# Nanobody design review: a bacterial DUF3253 domain-containing protein

Target, a bacterial DUF3253 domain-containing protein: MSDADSKITIESATSPGHTQRVDRAKYMAMRKALIAVLLTAPPGITVAEAKAALLPALPDDLFPGGDKAGWWLKAVQLDLEAKGTIGRGPDRPVRLFRVSDQR

Starting nanobody (both chains numbered sequentially): EVQLVESGGGLVQPGGSLRLSCTASGMSSDFLEMGWYRQAPGNQRELAATISGAGITFYADSVKGRFTISRDKNTVYLQMNSLKPEDTAVYYCHLDIEDDDGDFVDYWGQGTQVTVSS

Co-folded model of the target and the binder:
């Protein structure tokens, strides 16, 4: 399988202009799990709450025993924030919500 | 094509209960969020309660502790207890899904009248 098929380019909301290439399958699985736990009502749920809720939905073959889930969640979160797919509230700890295209 | 079928509204006395239901069909994937918005005459539509595809719930402060949202497959229910005249509104089922292009798309029910009056 070619590198283009196995990798995806991600951005970072906290590092504008920076990109990196990451495993496509792990990215997509984490993305699916994250968007399934987030609501559109701001300010949303904390990152810790999102992680706890999405861990059971992660494919075990890609995230054995939840391995590296924290890293992947952060990577996907920052990419989706950069793309405007999700937003964060103004307070700490950070709360996340999904931005609807119809808003 | 996506369709929403709502039921369960009506007239009740203060302190009474109603249960709304909404069934979503015609979707190519599981929903991201389903819930209920409400609109009283002369007011803007406001969120009452929602549930994510993974089961995370949210309630407006005005209904918290009195309303319970729950899910069975593609059907969501809103159990409304201890109803007050202030809960009188048209309740709209809301569905949010990711389409085939990766965009989030909203669908709305026709609305169900809930009236709380002596």
């Amino acid at each position: 399988m070619s590198d283009a098929d196995s990798k995806i380019t991600i951005e970072s909301a906290t590092s504008p202009g920076h990109t990196q290439r990451v495993d496509r399958a792990k990215y997509m699985a984490m993305r699916k799990a994250l968007i399934a736990v987030l609501l559109t009502a701001p300010p949303g749920i904390t990152v810790a709450e999102a992680k706890a809720a999405l861990l059971p939905a992660l494919p075990d073959d890609l995230f054995p025993g939840g391995d590296k889930a924290g890293w992947w969640l952060k990577a996907v979160q920052l990419d989706l924030e950069a793309k405007g797919t999700i937003g964060r509230g103004p307070d700490r700890p950070v709360r996340l919500f999904r931005v609807s295209d119809q808003r | 094509e996506v369709q929403l079928v709502e039921s369960g509204g009506g007239l009740v006395q203060p302190g009474g209960s109603l249960r709304l239901s909404c069934t979503a069909s015609g979707m190519s994937s599981d929903f991201l969020e389903m819930g209920w918005y409400r609109q009283a005459p002369g007011n803007q539509r406001e969120l009452a309660a929602t549930i994510s595809g993974a089961g995370i719930t949210f309630y407006a402060d005005s209904v918290k502790g009195r309303f319970t949202i729950s899910r069975d497959k593609n059907t969501v229910y809103l159990q409304m207890n201890s109803l007050k005249p202030e809960d009188t509104a048209v309740y709209y089922c809301h569905l949010d899904i990711e389409d085939d292009d990766g965009d989030f798309v909203d669908y709305w029910g026709q609305g169900t009248q809930v009236t709380v009056s002596s």

All structures and outcomes here were computed, not measured, with each substitution's effect inferred from a model of the complex.

## Round 1: D106S

With D106S in CDR3, predicted binding improved over the starting design. The aspartate had hydrogen-bonded to target S100 and rested against target Q102. Serine instead bonded to the backbone of target D101, and binder F104 gained contact with target I35. A small, neutral side chain may sit more easily beside acidic D101. This variant became the baseline, the design on which further substitutions were made.

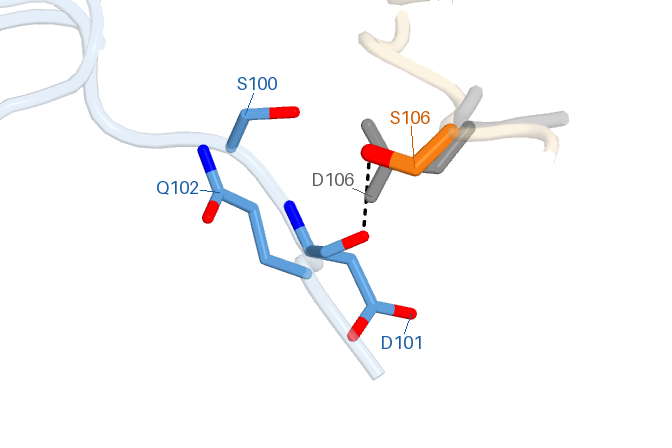
D106S near target S100, D101 and Q102, with the old side chain gray, the new one orange and target residues blue. Dashes in these pictures mark polar contacts in a single prediction; a bond that most other predictions lack is treated as absent in the text.

## Round 2: G53S+F58A+D96E+D103N

The G53S+F58A+D96E+D103N variant outperformed the baseline in predicted binding. In CDR2, S53 only grazed target A36, as glycine had, while A58 gave up phenylalanine's contact with target A41 and just brushed target L39. In CDR3, the longer E96 kept the salt bridge to target R98 and hydrogen bond to target S100, and also bonded to target T40, although binder E33 lost a bond there.

Binder N103 settled against target D101, which the like-charged aspartate may have avoided. Binder F104 formed a backbone hydrogen bond with that same residue, and binder V105 and Y107 reached target R103. No substitution could be credited alone, and all four entered the new baseline.

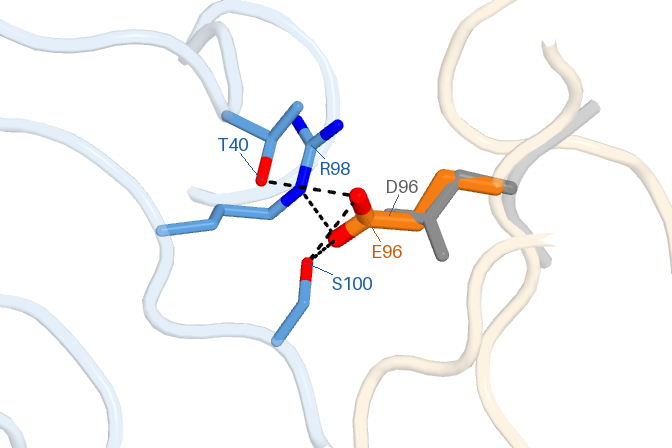
D96E with target T40, R98 and S100.

## Round 3: F104M

Introducing F104M in CDR3 gave looser predicted binding. Methionine retained the contacts with target I35 and R98 and the backbone bond to target D101, but no longer reached target T85. Binder N103 also lost its contact. A flexible chain probably filled this site less well than a flat ring, so F104 stayed.

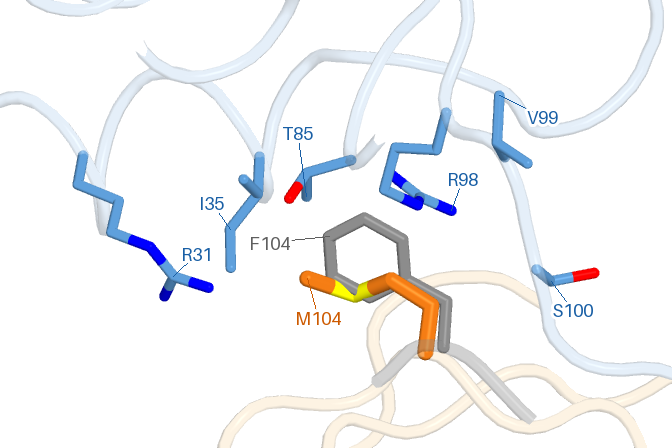
F104M among target I35, T85 and R98.

## Round 4: I56E

The I56E variant was expected to bind less tightly than the baseline. This CDR2 isoleucine had lain against target V37, L39 and A53, a hydrophobic patch formed by helix and loop residues. Glutamate still met V37 and A53 but lost L39, and its charge was probably a poor match for that surface. It was not kept.

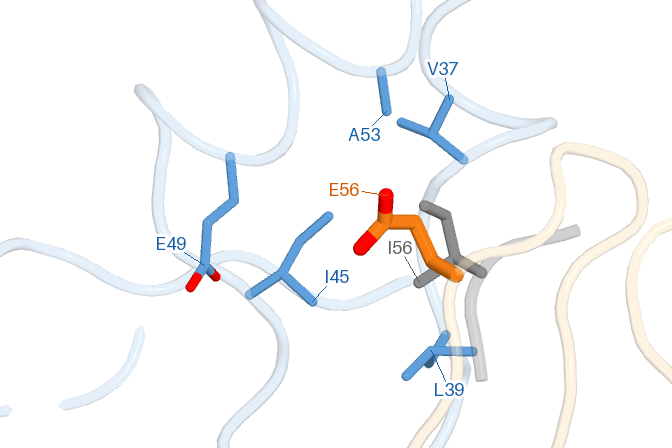
I56E beside target V37, L39 and A53.

## Round 5: I56V+A58K+E96K+N103R

With I56V+A58K+E96K+N103R, predicted binding weakened sharply. The model could not place the nanobody reliably, so no new contacts could be read. E96K put a positive charge where an acid had paired with target R98, a plausible cause. However, the variant also shortened the hydrophobic side chain at binder position 56 and added two more basic residues, so the causes could not be separated. All four were discarded.

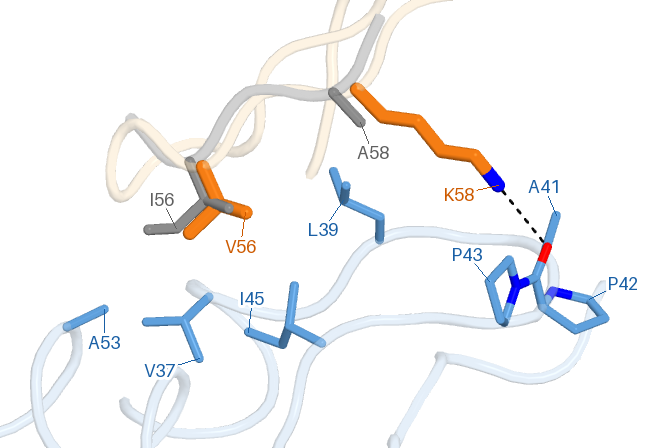
I56V+A58K near target V37, L39, A41 and A53.

## Round 6: Y107K

The Y107K variant matched the baseline in predicted binding. The CDR3 tyrosine had leaned on target R103, whereas lysine found no lasting partner. Binder V105 also lost touch with that arginine, while binder E33 regained a hydrogen bond to target T40. Contact with target R103 appeared to matter little, and the baseline stood.

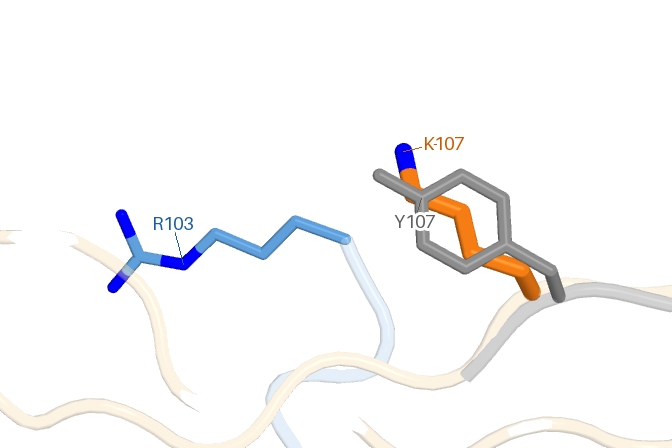
Y107K near target R103.

## Round 7: I56R

Introducing I56R loosened predicted binding. Arginine left target V37, L39 and A53 and lay against target I45 instead. Added CDR3 contacts with target V99, S100 and D101 did not compensate. Both charges had now fared worse than isoleucine, suggesting that the patch favored nonpolar cover. I56 was retained.

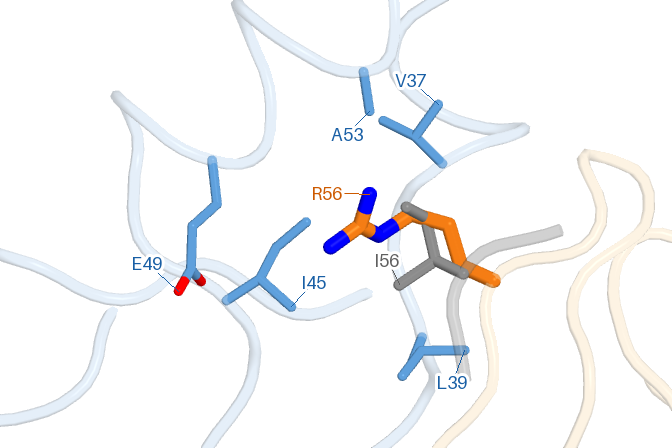
I56R with target V37, L39, I45 and A53.

## Round 8: I56A

The I56A variant was expected to bind far less tightly than the baseline. Alanine only skimmed target V37 and L39 and lost target A53, while binder V105 and Y107 came away from target R103. Being nonpolar was apparently not enough without bulk. The long stems of glutamate and arginine had preserved some hydrophobic contact, which may explain their milder losses. Alanine was rejected.

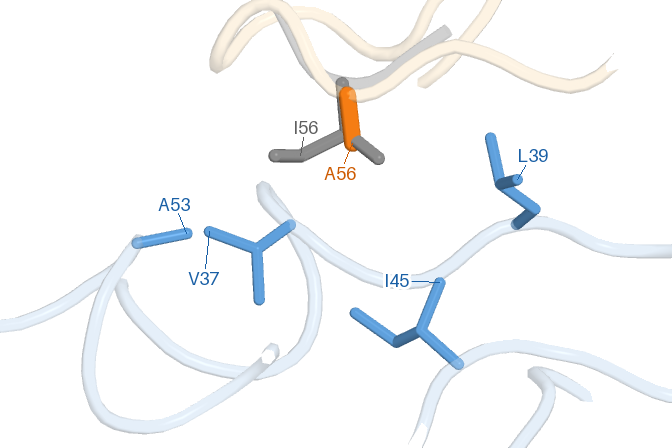
I56A facing target V37, L39 and A53.

## Round 9: E33Q

With E33Q in CDR1, predicted binding fell steeply. Glutamine kept the contact with target L39 and the hydrogen bond to the backbone of target T40, but the salt bridge to target R98, a strand residue, became a neutral hydrogen bond. Binder V105 and Y107 also lost target R103. Because the two side chains are nearly the same shape, the result pointed to the charge itself. E33 stayed.

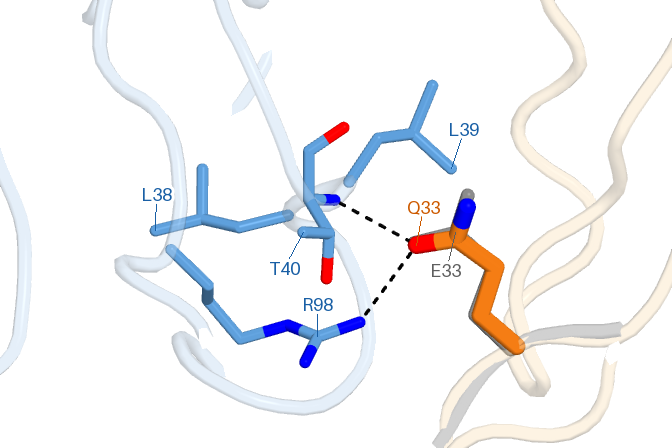
E33Q with target L39, T40 and R98.

## Round 10: V105I

The V105I variant paralleled the baseline in predicted binding. This CDR3 side chain switched its contact from target R103 to target D101, which binder N103 no longer touched. The extra carbon seemed only to reshuffle contacts along a charged loop that offered it little hydrophobic surface. The baseline was unchanged.

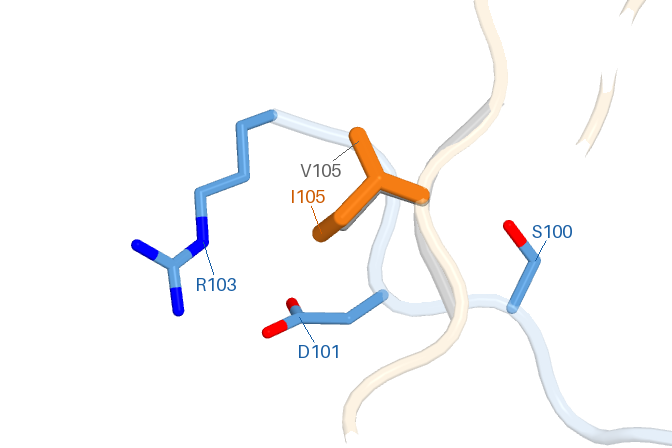
V105I near target D101 and R103.

## Round 11: Y107W

Introducing Y107W left predicted binding steady. Aromatic rings can stack against arginine, but tryptophan did not maintain tyrosine's contact with target R103. The larger ring brought no benefit and was not adopted.

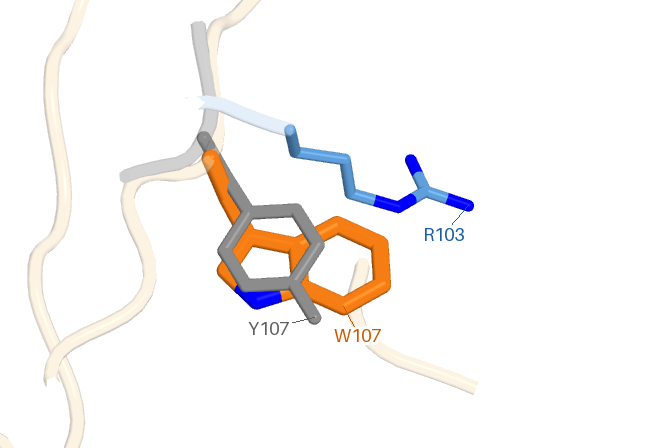
Y107W near target R103.

## Round 12: H94T

The H94T variant was expected to bind less tightly than the baseline. Histidine, at the base of CDR3, had only marginal contact with target T40, and threonine made no persistent contact at all. Binder N103 and Y107 lost their partners too. The direct contacts hardly explained the decline, though histidine may have supported the loop's shape. H94 was kept.

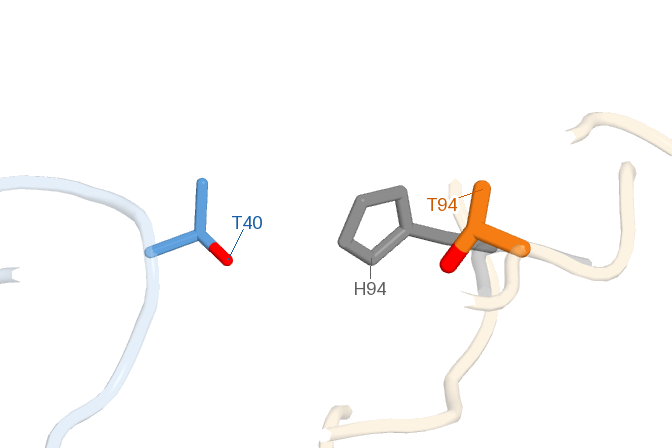
H94T near target T40.

## Round 13: E96Y

With E96Y, predicted binding weakened greatly. Tyrosine still rested against target T40 and S100, but the hydrogen bonds to them and the salt bridge to target R98 were gone. Binder T50 also lost target L39, and binder Y107 lost target R103. Bulk apparently could not replace an acid here, consistent with the lysine-containing variant in round 5. E96 remained.

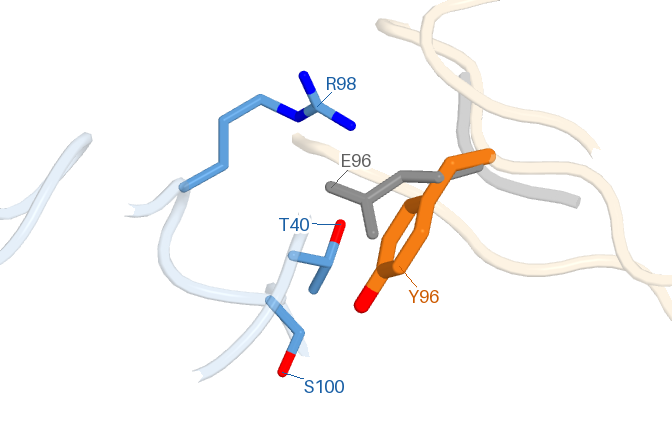
E96Y with target T40, R98 and S100.

## Round 14: Y107E

The Y107E variant was level with the baseline in predicted binding. Despite its complementary charge, glutamate made no stable contact with target R103. Basic, aromatic and acidic replacements had all lost this contact without penalty, suggesting a peripheral position. The baseline kept its tyrosine.

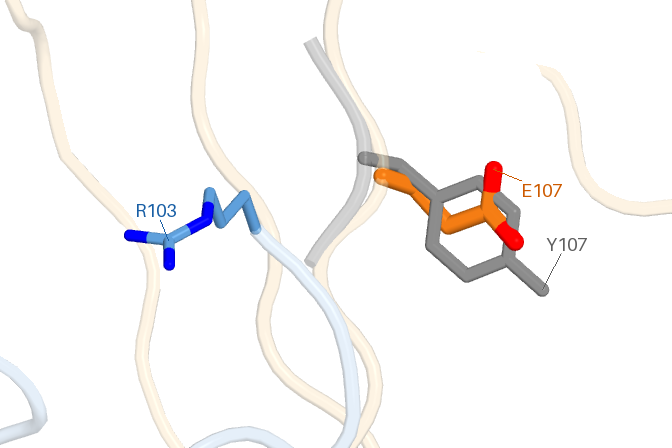
Y107E near target R103.

## Round 15: L32N+S53N+N103S+F104Y

Introducing L32N+S53N+N103S+F104Y gave much looser predicted binding, and the modelled complex was too uncertain to interpret. In the baseline, binder L32 in CDR1 and F104 had both contacted target I35 and R98, so making both more polar may have disrupted a shared hydrophobic cluster. Effects of S53N, near target A36, and N103S, near target D101, could not be excluded. None was carried forward.

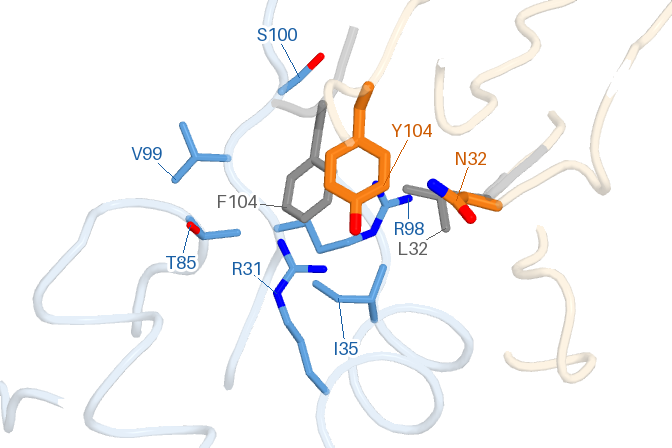
L32N+F104Y around target I35, T85 and R98.

## Round 16: F104I

The F104I variant was expected to bind far less tightly than the baseline. Isoleucine kept target R98 and the backbone bond to target D101 and touched target S100, but lost both target I35 and T85. Binder A54, N103 and Y107 also shed contacts. Methionine had held on to target I35 and suffered less, suggesting that reach mattered as well as hydrophobicity. F104 was retained.

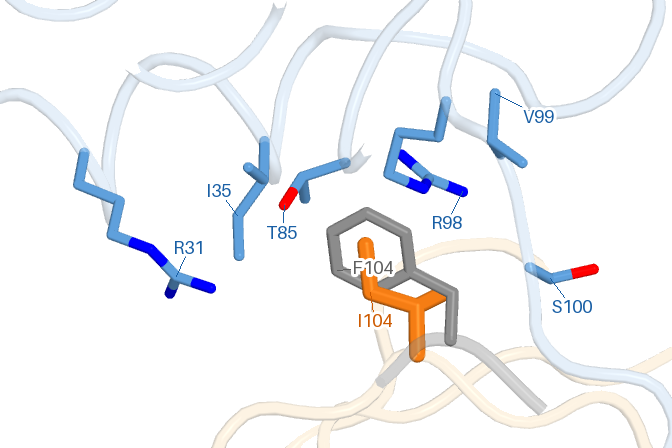
F104I among target I35, T85, R98 and S100.

## The resulting design

The best design was the round 2 variant, carrying G53S+F58A+D96E+D103N+D106S. Its predicted binding was far better than that of the starting nanobody, and its interface was modelled with confidence.

Final sequence: EVQLVESGGGLVQPGGSLRLSCTASGMSSDFLEMGWYRQAPGNQRELAATISSAGITAYADSVKGRFTISRDKNTVYLQMNSLKPEDTAVYYCHLEIEDDDGNFVSYWGQGTQVTVSS

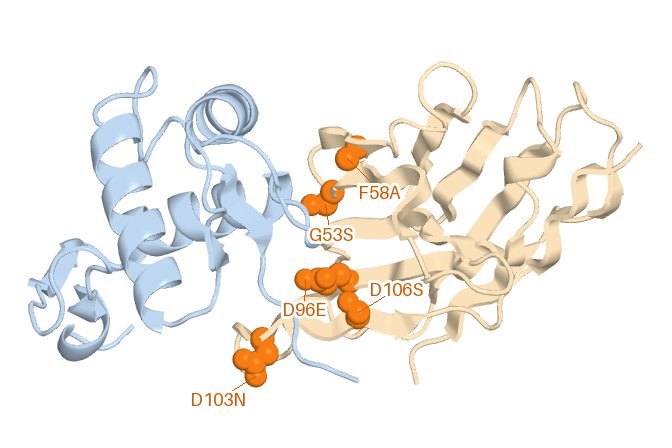
The final complex, with the target pale blue, the binder pale orange and side chains that differ from the start shown as orange spheres.

## What this target wants from a binder

The predictions favored acids at binder positions 33 and 96, both paired with target R98 and hydrogen-bonded to target T40. They also favored a substantial nonpolar side chain at binder position 56, covering target V37, L39 and A53, and phenylalanine at 104, spanning target I35, T85 and R98. Histidine was preferred to threonine at binder position 94, for less clear reasons.

Beside target D101, the better designs had neutral residues at binder positions 103 and 106, although only D106S was tested alone, and its hydrogen bond did not persist in the final model. Other contacts ran from the first design to the best without being tested individually: binder L32 against target I35 and R98, binder S52 and A54 bonded to the backbone of target A36, and binder E98 paired with target R31.

Binder position 107 tolerated varied chemistry and 105 accepted isoleucine, but neither offered a predicted gain. The models argued against removing either acid that faces target R98, charging or shrinking binder I56, and exchanging the ring of binder F104 for an aliphatic chain.